Substitutions in a nanobody designed against a HicB family protein

The target was a HicB family protein from Bacillota, or one domain of it: MISSLMEYNGYHAKVEFDQEDQIFIGLVLGINDSLNFHGESVKELTQSMHDCIDNYFDYCKKIGKEPERDFHKA

The starting binder was a nanobody (VHH) of 121 residues: EVQLVESGGGLVKPGGSLRLSCAASGFDIRRYVMAWFRQAPGKEREFVSAIRYVRNTHYVDSVKGRFTISRDNAKNSLYLQMNSLRAEDTAVYYCAAGAFFGEDSGAYDYWGQGTLVTVSS

Modelled complex:
Amino acid sequence: MISSLMEYNGYHAKVEFDQEDQIFIGLVLGINDSLNFHGESVKELTQSMHDCIDNYFDYCKKIGKEPERDFHKA
Amino acid sequence: EVQLVESGGGLVKPGGSLRLSCAASGFDIRRYVMAWFRQAPGKEREFVSAIRYVRNTHYVDSVKGRFTISRDNAKNSLYLQMNSLRAEDTAVYYCAAGAFFGEDSGAYDYWGQGTLVTVSS
């Protein structure tokens, strides 16, 4: 089922196309935190994924939280 | 240099309307979650509204139906239309940008200096 479309820093994301907004939407898989990103092209979407995950790590540091990882890993 | 500059604040009577603007420079708002926060005197900064892409908008319950967030990608600007204003809406309003959506202020990396909205008789 998971046809991993994008990977970054140990995270995997599925990509969906929103026909109403004409935009790609990425959802990071395997974690409870809601990490979503978007882009109008593959290049923009890739940059957005990297920014989203990097920002998530920075946010976790700021609040003293351990970043969530894919729950299927030990 | 990344900058967010808010404008449009002022004094308005209860029931009135204001439109806030946030001009962004040094980055493309299309790649970011854009948000409004507010801070009333003596209170912590609280989430008001966010927009991730065209029709993906979020609002705190107390402003739903009264406030509308929007963006103009060509002007690289974010807006907050505030209608049916109440005394409890009095606050400094801040524009913010981050790479993912959150209602916590810590989710956002870039902030403006704020614009004061006063709702008073």

The site had a helical part, spanning target Glu44 to Ile63, and a region of strands and loops that included target Asn36, His38 and the acidic Asp18, Glu20, Asp21 and Glu40. The binder's CDR3 loop lay mainly against the helical part, CDR2 faced the strands and loops, and CDR1 reached both. Numbering is sequential along each chain and follows no antibody scheme.

All structures, and all effects on binding, were computed rather than measured. Each trial altered the best binder so far, called the reference, and was compared with it.

Trial 1 made the substitution Arg31Lys in CDR1, where the arginine lay against target Glu44 and formed a salt bridge with target Asp51. Predicted binding was reduced, and the starting design remained the reference. The variant could not be placed reliably on the target. Since lysine keeps the positive charge, the reach or hydrogen bonding of arginine probably mattered as well.

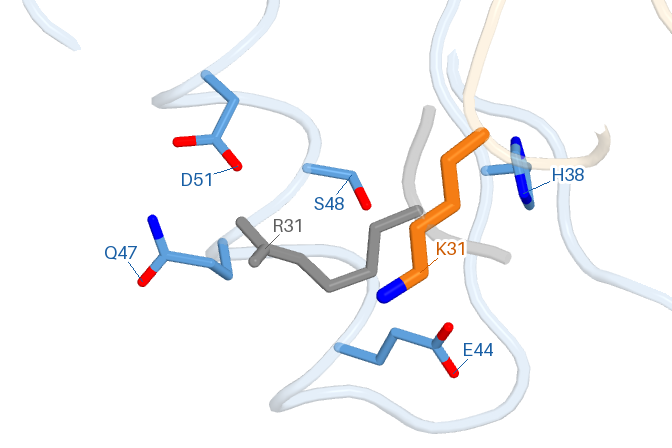
Arg31Lys, with the old side chain in gray, the new one in orange, and target His38, Glu44, Gln47, Ser48 and Asp51 in blue. Here and below, any dashes link polar atoms that lie close in one sampled model; only those that persist from model to model count as bonds in the text.

Trial 2 combined Val54Gly and Asp104Gly, removing side chains that touched target Asp21 and Tyr59, respectively. The pair reduced predicted binding and was dropped. No dependable model of the complex emerged. Lost contacts or more flexible loops could explain the result, but neither substitution was tested alone.

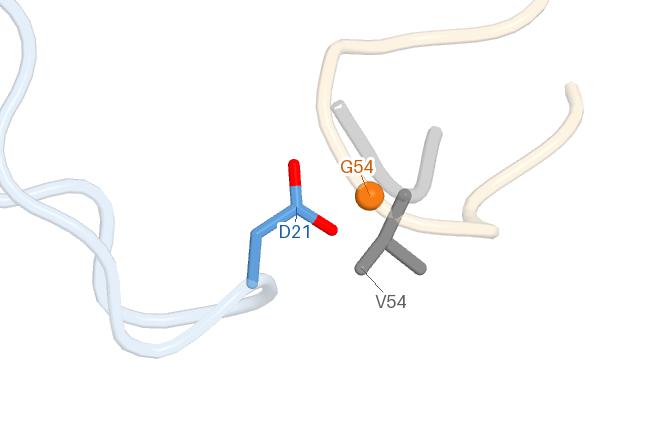
Val54Gly beside target Asp21.

Trial 3 introduced Gly106Tyr in CDR3, where the glycine only grazed target Tyr59 and Lys62. Predicted binding improved, and the variant became the reference. The new ring rested against target Tyr59, Lys62 and Ile63, probably covering nonpolar surface that glycine had left open. Elsewhere, binder Arg31 gained a hydrogen bond to target Ser48.

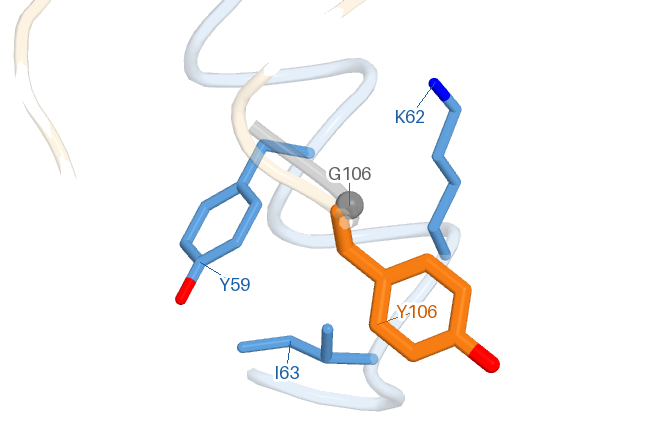
Gly106Tyr with target Tyr59, Lys62 and Ile63.

Trial 4 tested Arg52Tyr in CDR2. The arginine touched target Asn36 and His38 and donated a hydrogen bond to the backbone of the former. Predicted binding was greatly reduced, so arginine stayed. The variant's position on the target was uncertain, but a rigid, neutral ring may be unable to follow the strand as a flexible arginine can.

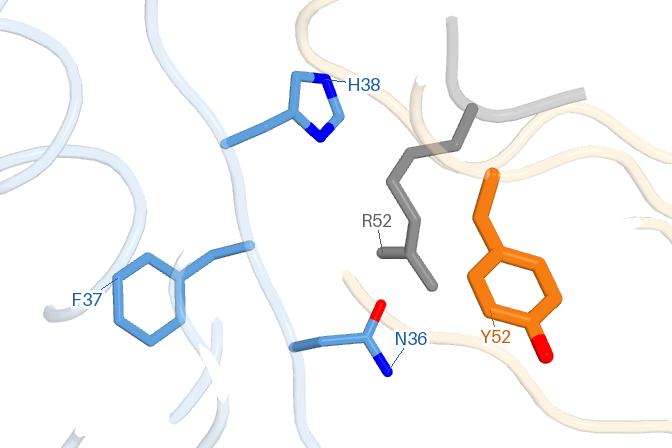
Arg52Tyr with target Asn36, Phe37 and His38.

Trial 5 made Gly102Ser at a CDR3 position with no persistent target contact. This improved predicted binding and was carried forward. The serine also lacked a lasting contact, although binder Tyr106 gained a backbone hydrogen bond with target Lys62. Serine allows fewer backbone conformations than glycine and may have steadied the loop.

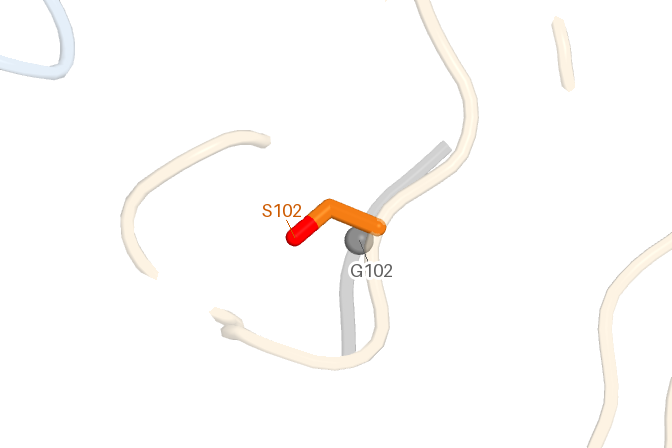
Gly102Ser, with no target residue near enough to be drawn.

Trial 6 paired Arg52Tyr with Asp109Ile. In the reference, the arginine lay along target Asn36, Phe37 and His38, hydrogen bonding to the first and last, while the aspartate hydrogen bonded to target Asn55. Predicted binding was reduced, and the reference stood. Binder Tyr52 held no stable contact, whereas Ile109 leaned on target Asn55. Loss of the arginine's bonds was the likelier cause, given trial 4.

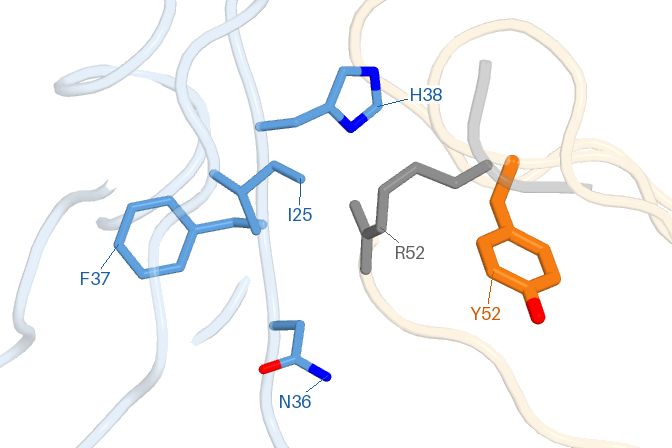
Arg52Tyr with target Ile25, Asn36, Phe37 and His38.

In trial 7, Arg31Tyr replaced a side chain that touched target Glu44 and Gln47, hydrogen bonded to target Ser48 and paired with target Asp51. A large reduction in predicted binding followed, and the variant was discarded. Of these partners, the tyrosine kept only Glu44, suggesting that the arginine's polar bonds to the helix were important.

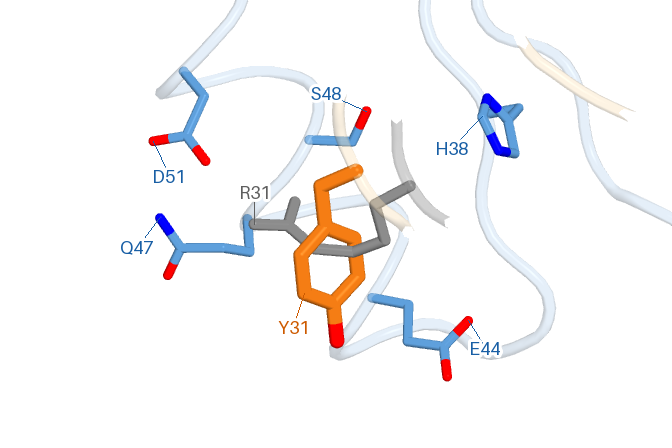
Arg31Tyr with target His38, Glu44, Gln47, Ser48 and Asp51.

Trial 8 combined Ile29Phe and Phe100Trp. The isoleucine had no regular target contact, while binder Phe100 sat among target Leu35, Cys52, Asn55, Tyr56 and Tyr59. Predicted binding improved, and both substitutions entered the reference. Binder Trp100 kept those neighbors except Tyr56 and added a hydrogen bond to target Asn55; binder Phe29 made no lasting contact. The gain came even though binder Asp28 approached the like charge of target Glu44 and binder Arg52 lost its bond to the backbone of target Asn36. An indole may suit this partly polar patch, or the new phenylalanine may support CDR1, but the effects were not separated.

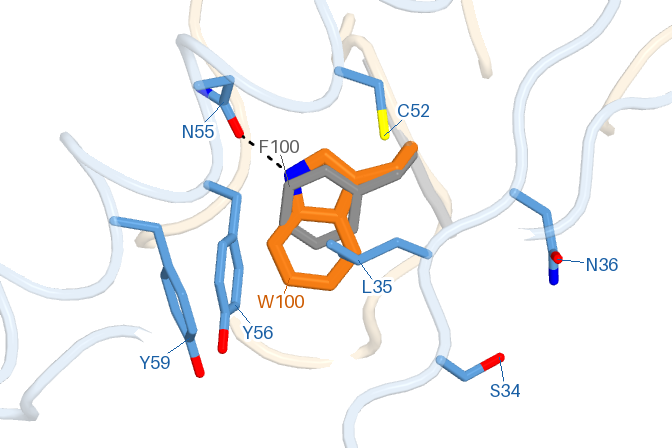
Phe100Trp among target Ser34, Leu35, Asn36, Cys52, Asn55, Tyr56 and Tyr59.

Trial 9 joined Arg31Lys to Arg55Gly. The first arginine engaged target Glu44, Gln47, Ser48 and Asp51, and the second touched target Glu20 and shared a backbone hydrogen bond with target Asp21. Together the substitutions greatly reduced predicted binding, and neither was kept. No reliable pose was found, perhaps because two separate attachments were weakened at once.

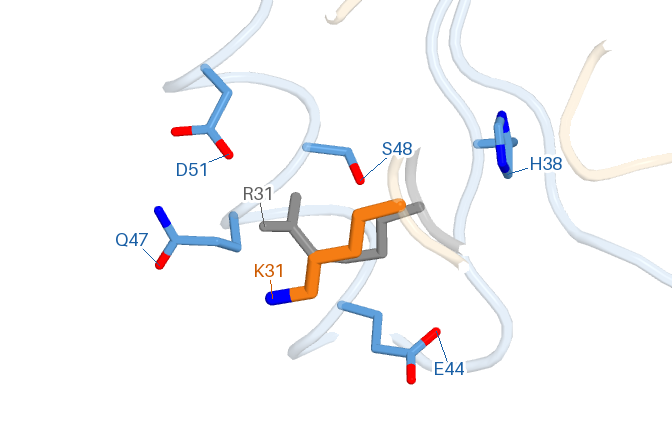
Arg31Lys laid onto the earlier design's pose, with target His38, Glu44, Gln47, Ser48 and Asp51.

Trial 10 made Arg55Lys alone, at the position facing target Glu20 and Asp21. Predicted binding was essentially unchanged, and the reference was retained. Lysine reproduced both contacts, so either long, positive side chain seemed adequate beside this acidic loop.

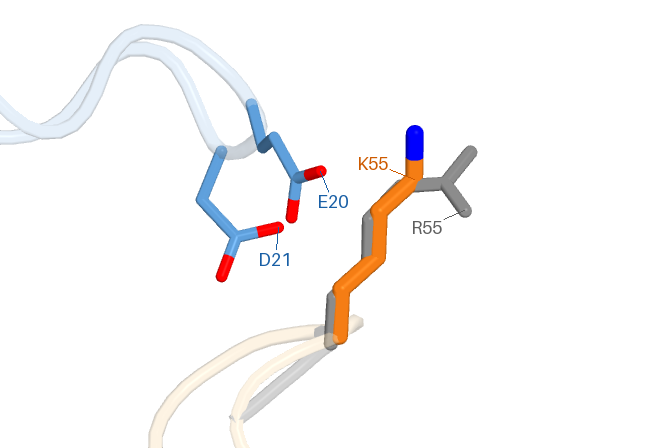
Arg55Lys with target Glu20 and Asp21.

Trial 11 tested Gly98Ala in CDR3, where the glycine had no consistent contact with the target. It left predicted binding about the same and was not adopted. The alanine likewise made no lasting contact, and its methyl group appeared simply to be tolerated.

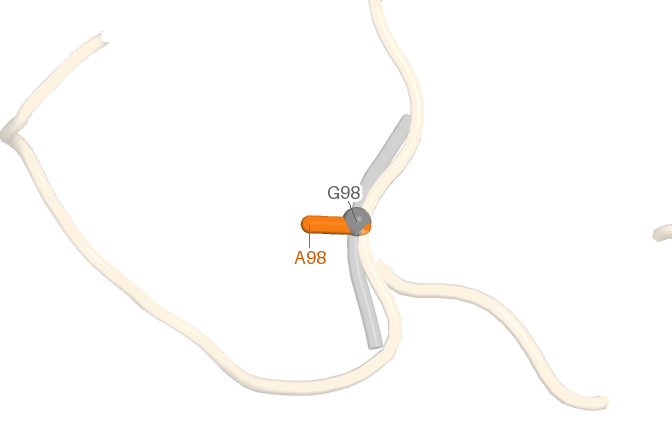
Gly98Ala, with no target residue close enough to show.

Trial 12 combined Arg30Lys and Arg31Tyr. Binder Arg30 formed salt bridges with target Glu40 and Glu44 and a backbone hydrogen bond with target His38, while Arg31 held its helical contacts. Predicted binding was reduced, and both arginines stayed. The lysine kept its bonds to target His38 and Glu40 but lost the bridge to Glu44. The tyrosine hydrogen bonded to target Glu44 but did not engage Gln47, Ser48 or Asp51. That new bond may help explain why the loss was smaller than in trial 7, although the reference also differed.

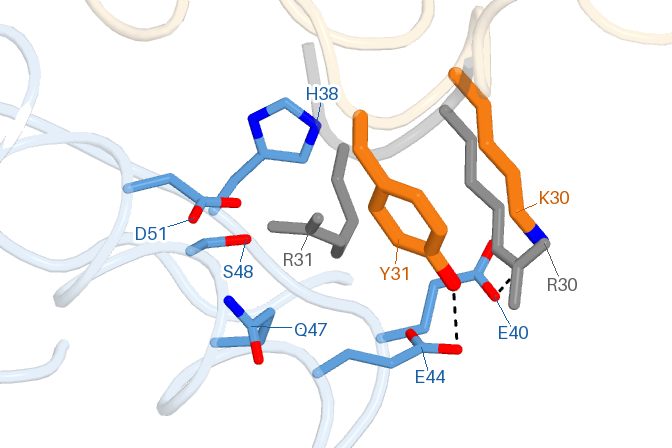
Arg31Tyr and Arg30Lys with target His38, Glu40, Glu44, Gln47, Ser48 and Asp51.

Trial 13 made Arg52Glu and Trp100Phe. The arginine touched target Asn36 and His38, and the tryptophan lay among target Leu35, Cys52, Asn55 and Tyr59. The variant showed reduced predicted binding and was set aside. The glutamate made only a backbone hydrogen bond with target His38, while the phenylalanine regained target Tyr56 but lacked the hydrogen bond to Asn55. That missing bond, or an added negative charge facing an acidic target, could have contributed.

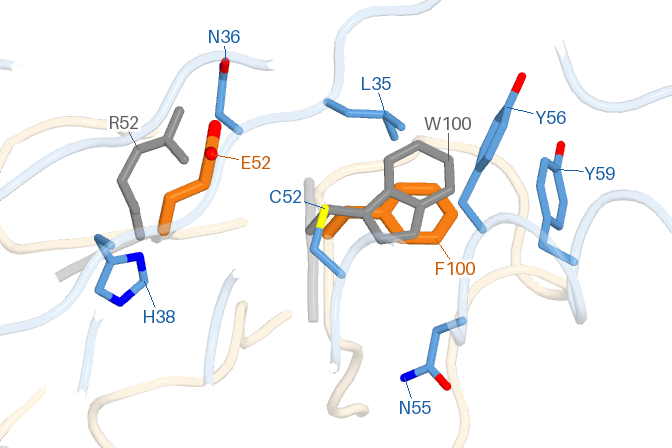
Trp100Phe and Arg52Glu with target Leu35, Asn36, His38, Cys52, Asn55, Tyr56 and Tyr59.

In trial 14, Asp109His replaced the aspartate that hydrogen bonded to target Asn55. There was little change in predicted binding, and the reference stood. The histidine only brushed that asparagine, which also lost its hydrogen bonds with binder Trp100 and Ala107 but gained contact with binder Ala99. The aspartate's bond therefore seemed dispensable.

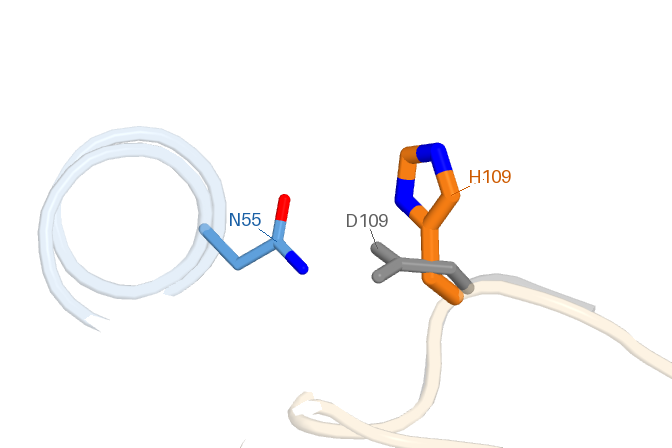
Asp109His beside target Asn55.

Trial 15 tested Ala99Phe, enlarging a residue that rested on target Asp51. Predicted binding stayed about level, so alanine was kept. The ring touched the same aspartate and found no further partner, which may be why its bulk brought no benefit.

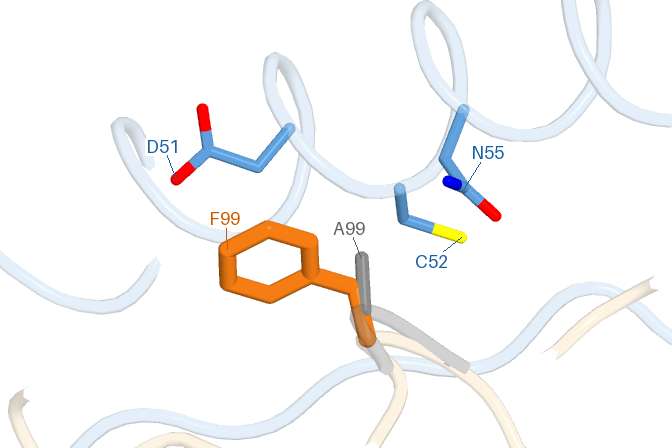
Ala99Phe with target Asp51, Cys52 and Asn55.

Trial 16 combined Arg31His and Tyr53Arg. Binder Arg31 bonded to target Ser48 and Asp51, while Tyr53 lay against target Asp21, Ile23 and Glu40 and hydrogen bonded to the last. Predicted binding was sharply reduced, and both substitutions were dropped. The complex could not be modelled with confidence. A shorter, mostly neutral histidine would probably lose the arginine's bonds, but removal of the tyrosine ring may also have counted.

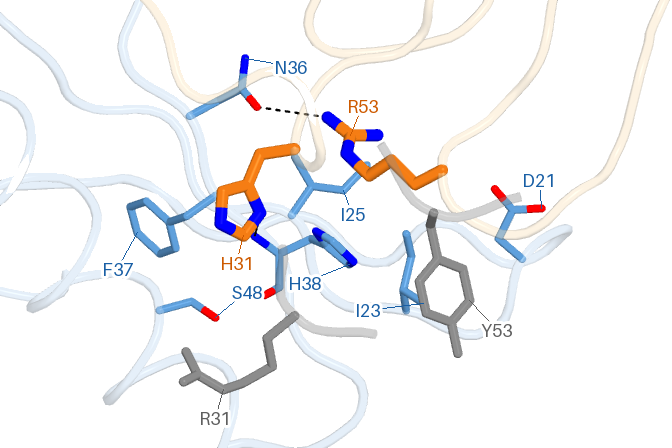
Tyr53Arg and Arg31His with target Asp21, Ile23, Ile25, Asn36, Phe37, His38 and Ser48.

Trial 17 paired Gly98Ala with Asp109Ile, replacing a glycine without a regular contact and the aspartate bonded to target Asn55. Predicted binding improved, making this variant the reference. Both new residues lightly touched target Asn55, and the isoleucine also grazed target Asp58. Binder Ala99 gained contacts with target Cys52 and Asn55, including a backbone hydrogen bond to the latter, while binder Trp100 lost its hydrogen bond. Because Gly98Ala alone had been neutral, the isoleucine seemed to contribute, by itself or with the alanine. The loop may have settled closer to the helix.

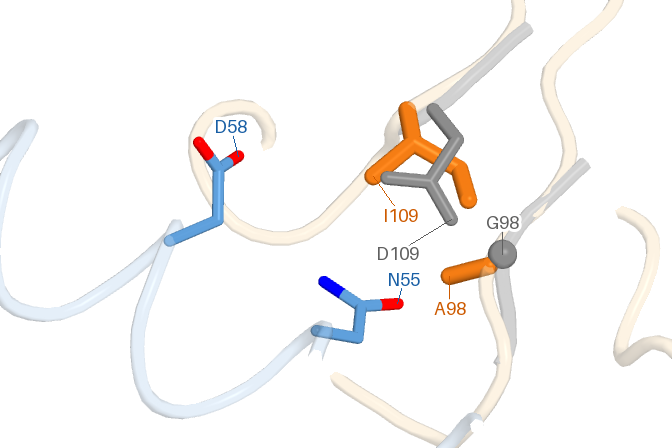
Asp109Ile and Gly98Ala with target Asn55 and Asp58.

Trial 18 made Arg52Tyr and Tyr106Trp. The arginine ran along target Asn36, Phe37 and His38, and binder Tyr106 covered target Tyr59, Lys62 and Ile63. The pair reduced predicted binding and was not retained. Binder Tyr52 touched and hydrogen bonded only to target Asn36, which lost its backbone bond with binder Phe101. The tryptophan kept its predecessor's neighbors but not the backbone bond with target Lys62. Earlier trials pointed to loss of the arginine as a cause, leaving the tryptophan's own effect unresolved.

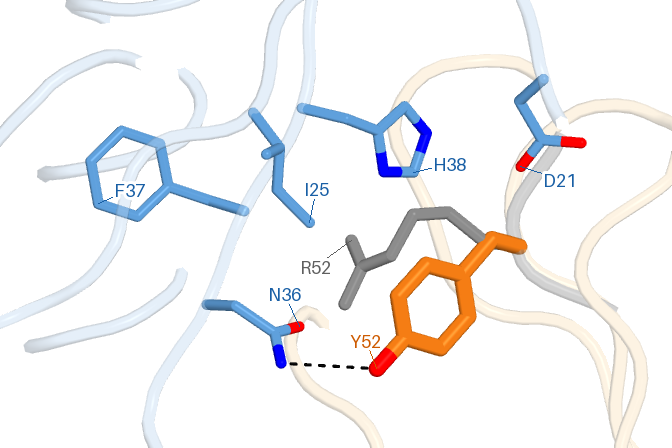
Arg52Tyr with target Asp21, Ile25, Asn36, Phe37 and His38.

The best design was that of trial 17, carrying Ile29Phe, Gly98Ala, Phe100Trp, Gly102Ser, Gly106Tyr and Asp109Ile. Its predicted binding was greatly improved over the start, and its interface was modelled with confidence. Its sequence was: EVQLVESGGGLVKPGGSLRLSCAASGFDFRRYVMAWFRQAPGKEREFVSAIRYVRNTHYVDSVKGRFTISRDNAKNSLYLQMNSLRAEDTAVYYCAAAAWFSEDSYAYIYWGQGTLVTVSS

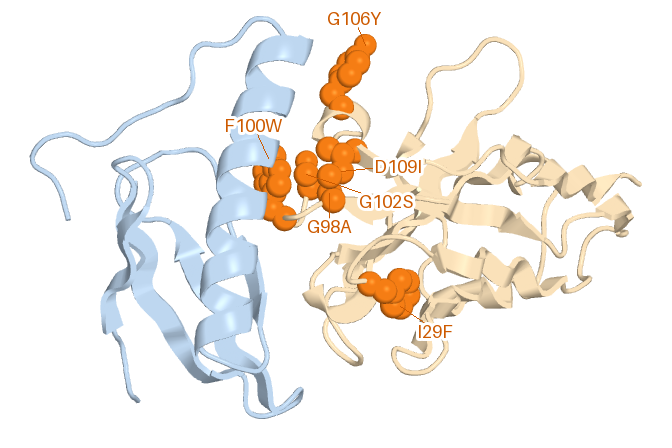
The final complex, with the target in pale blue, the binder in pale orange and side chains that differ from the start as orange spheres.

Against this target, the predictions favored arginine at binder position 31, bonding to target Ser48 and Asp51, and at position 52, following the target strand from Asn36 to His38. Positive residues at binder positions 30 and 55 faced further acidic patches, with lysine serving about as well at 55. Binder Tyr53 spanned target Asp21, Ile23 and Glu40, although its contribution was never isolated.

Along the helical surface, the predictions favored aromatic residues in CDR3: tyrosine at 106 against target Tyr59, Lys62 and Ile63 and, in combination with binder Phe29, tryptophan at 100. Serine at 102 and the pairing of Ala98 with Ile109 were also preferred in the binder, possibly for shaping the loop, whereas extra bulk at 99 added nothing. The predictions argued against glycines at 54 and 104 together, and above all against replacing binder Arg31, even with lysine, or Arg52, since every variant lacking either had reduced predicted binding.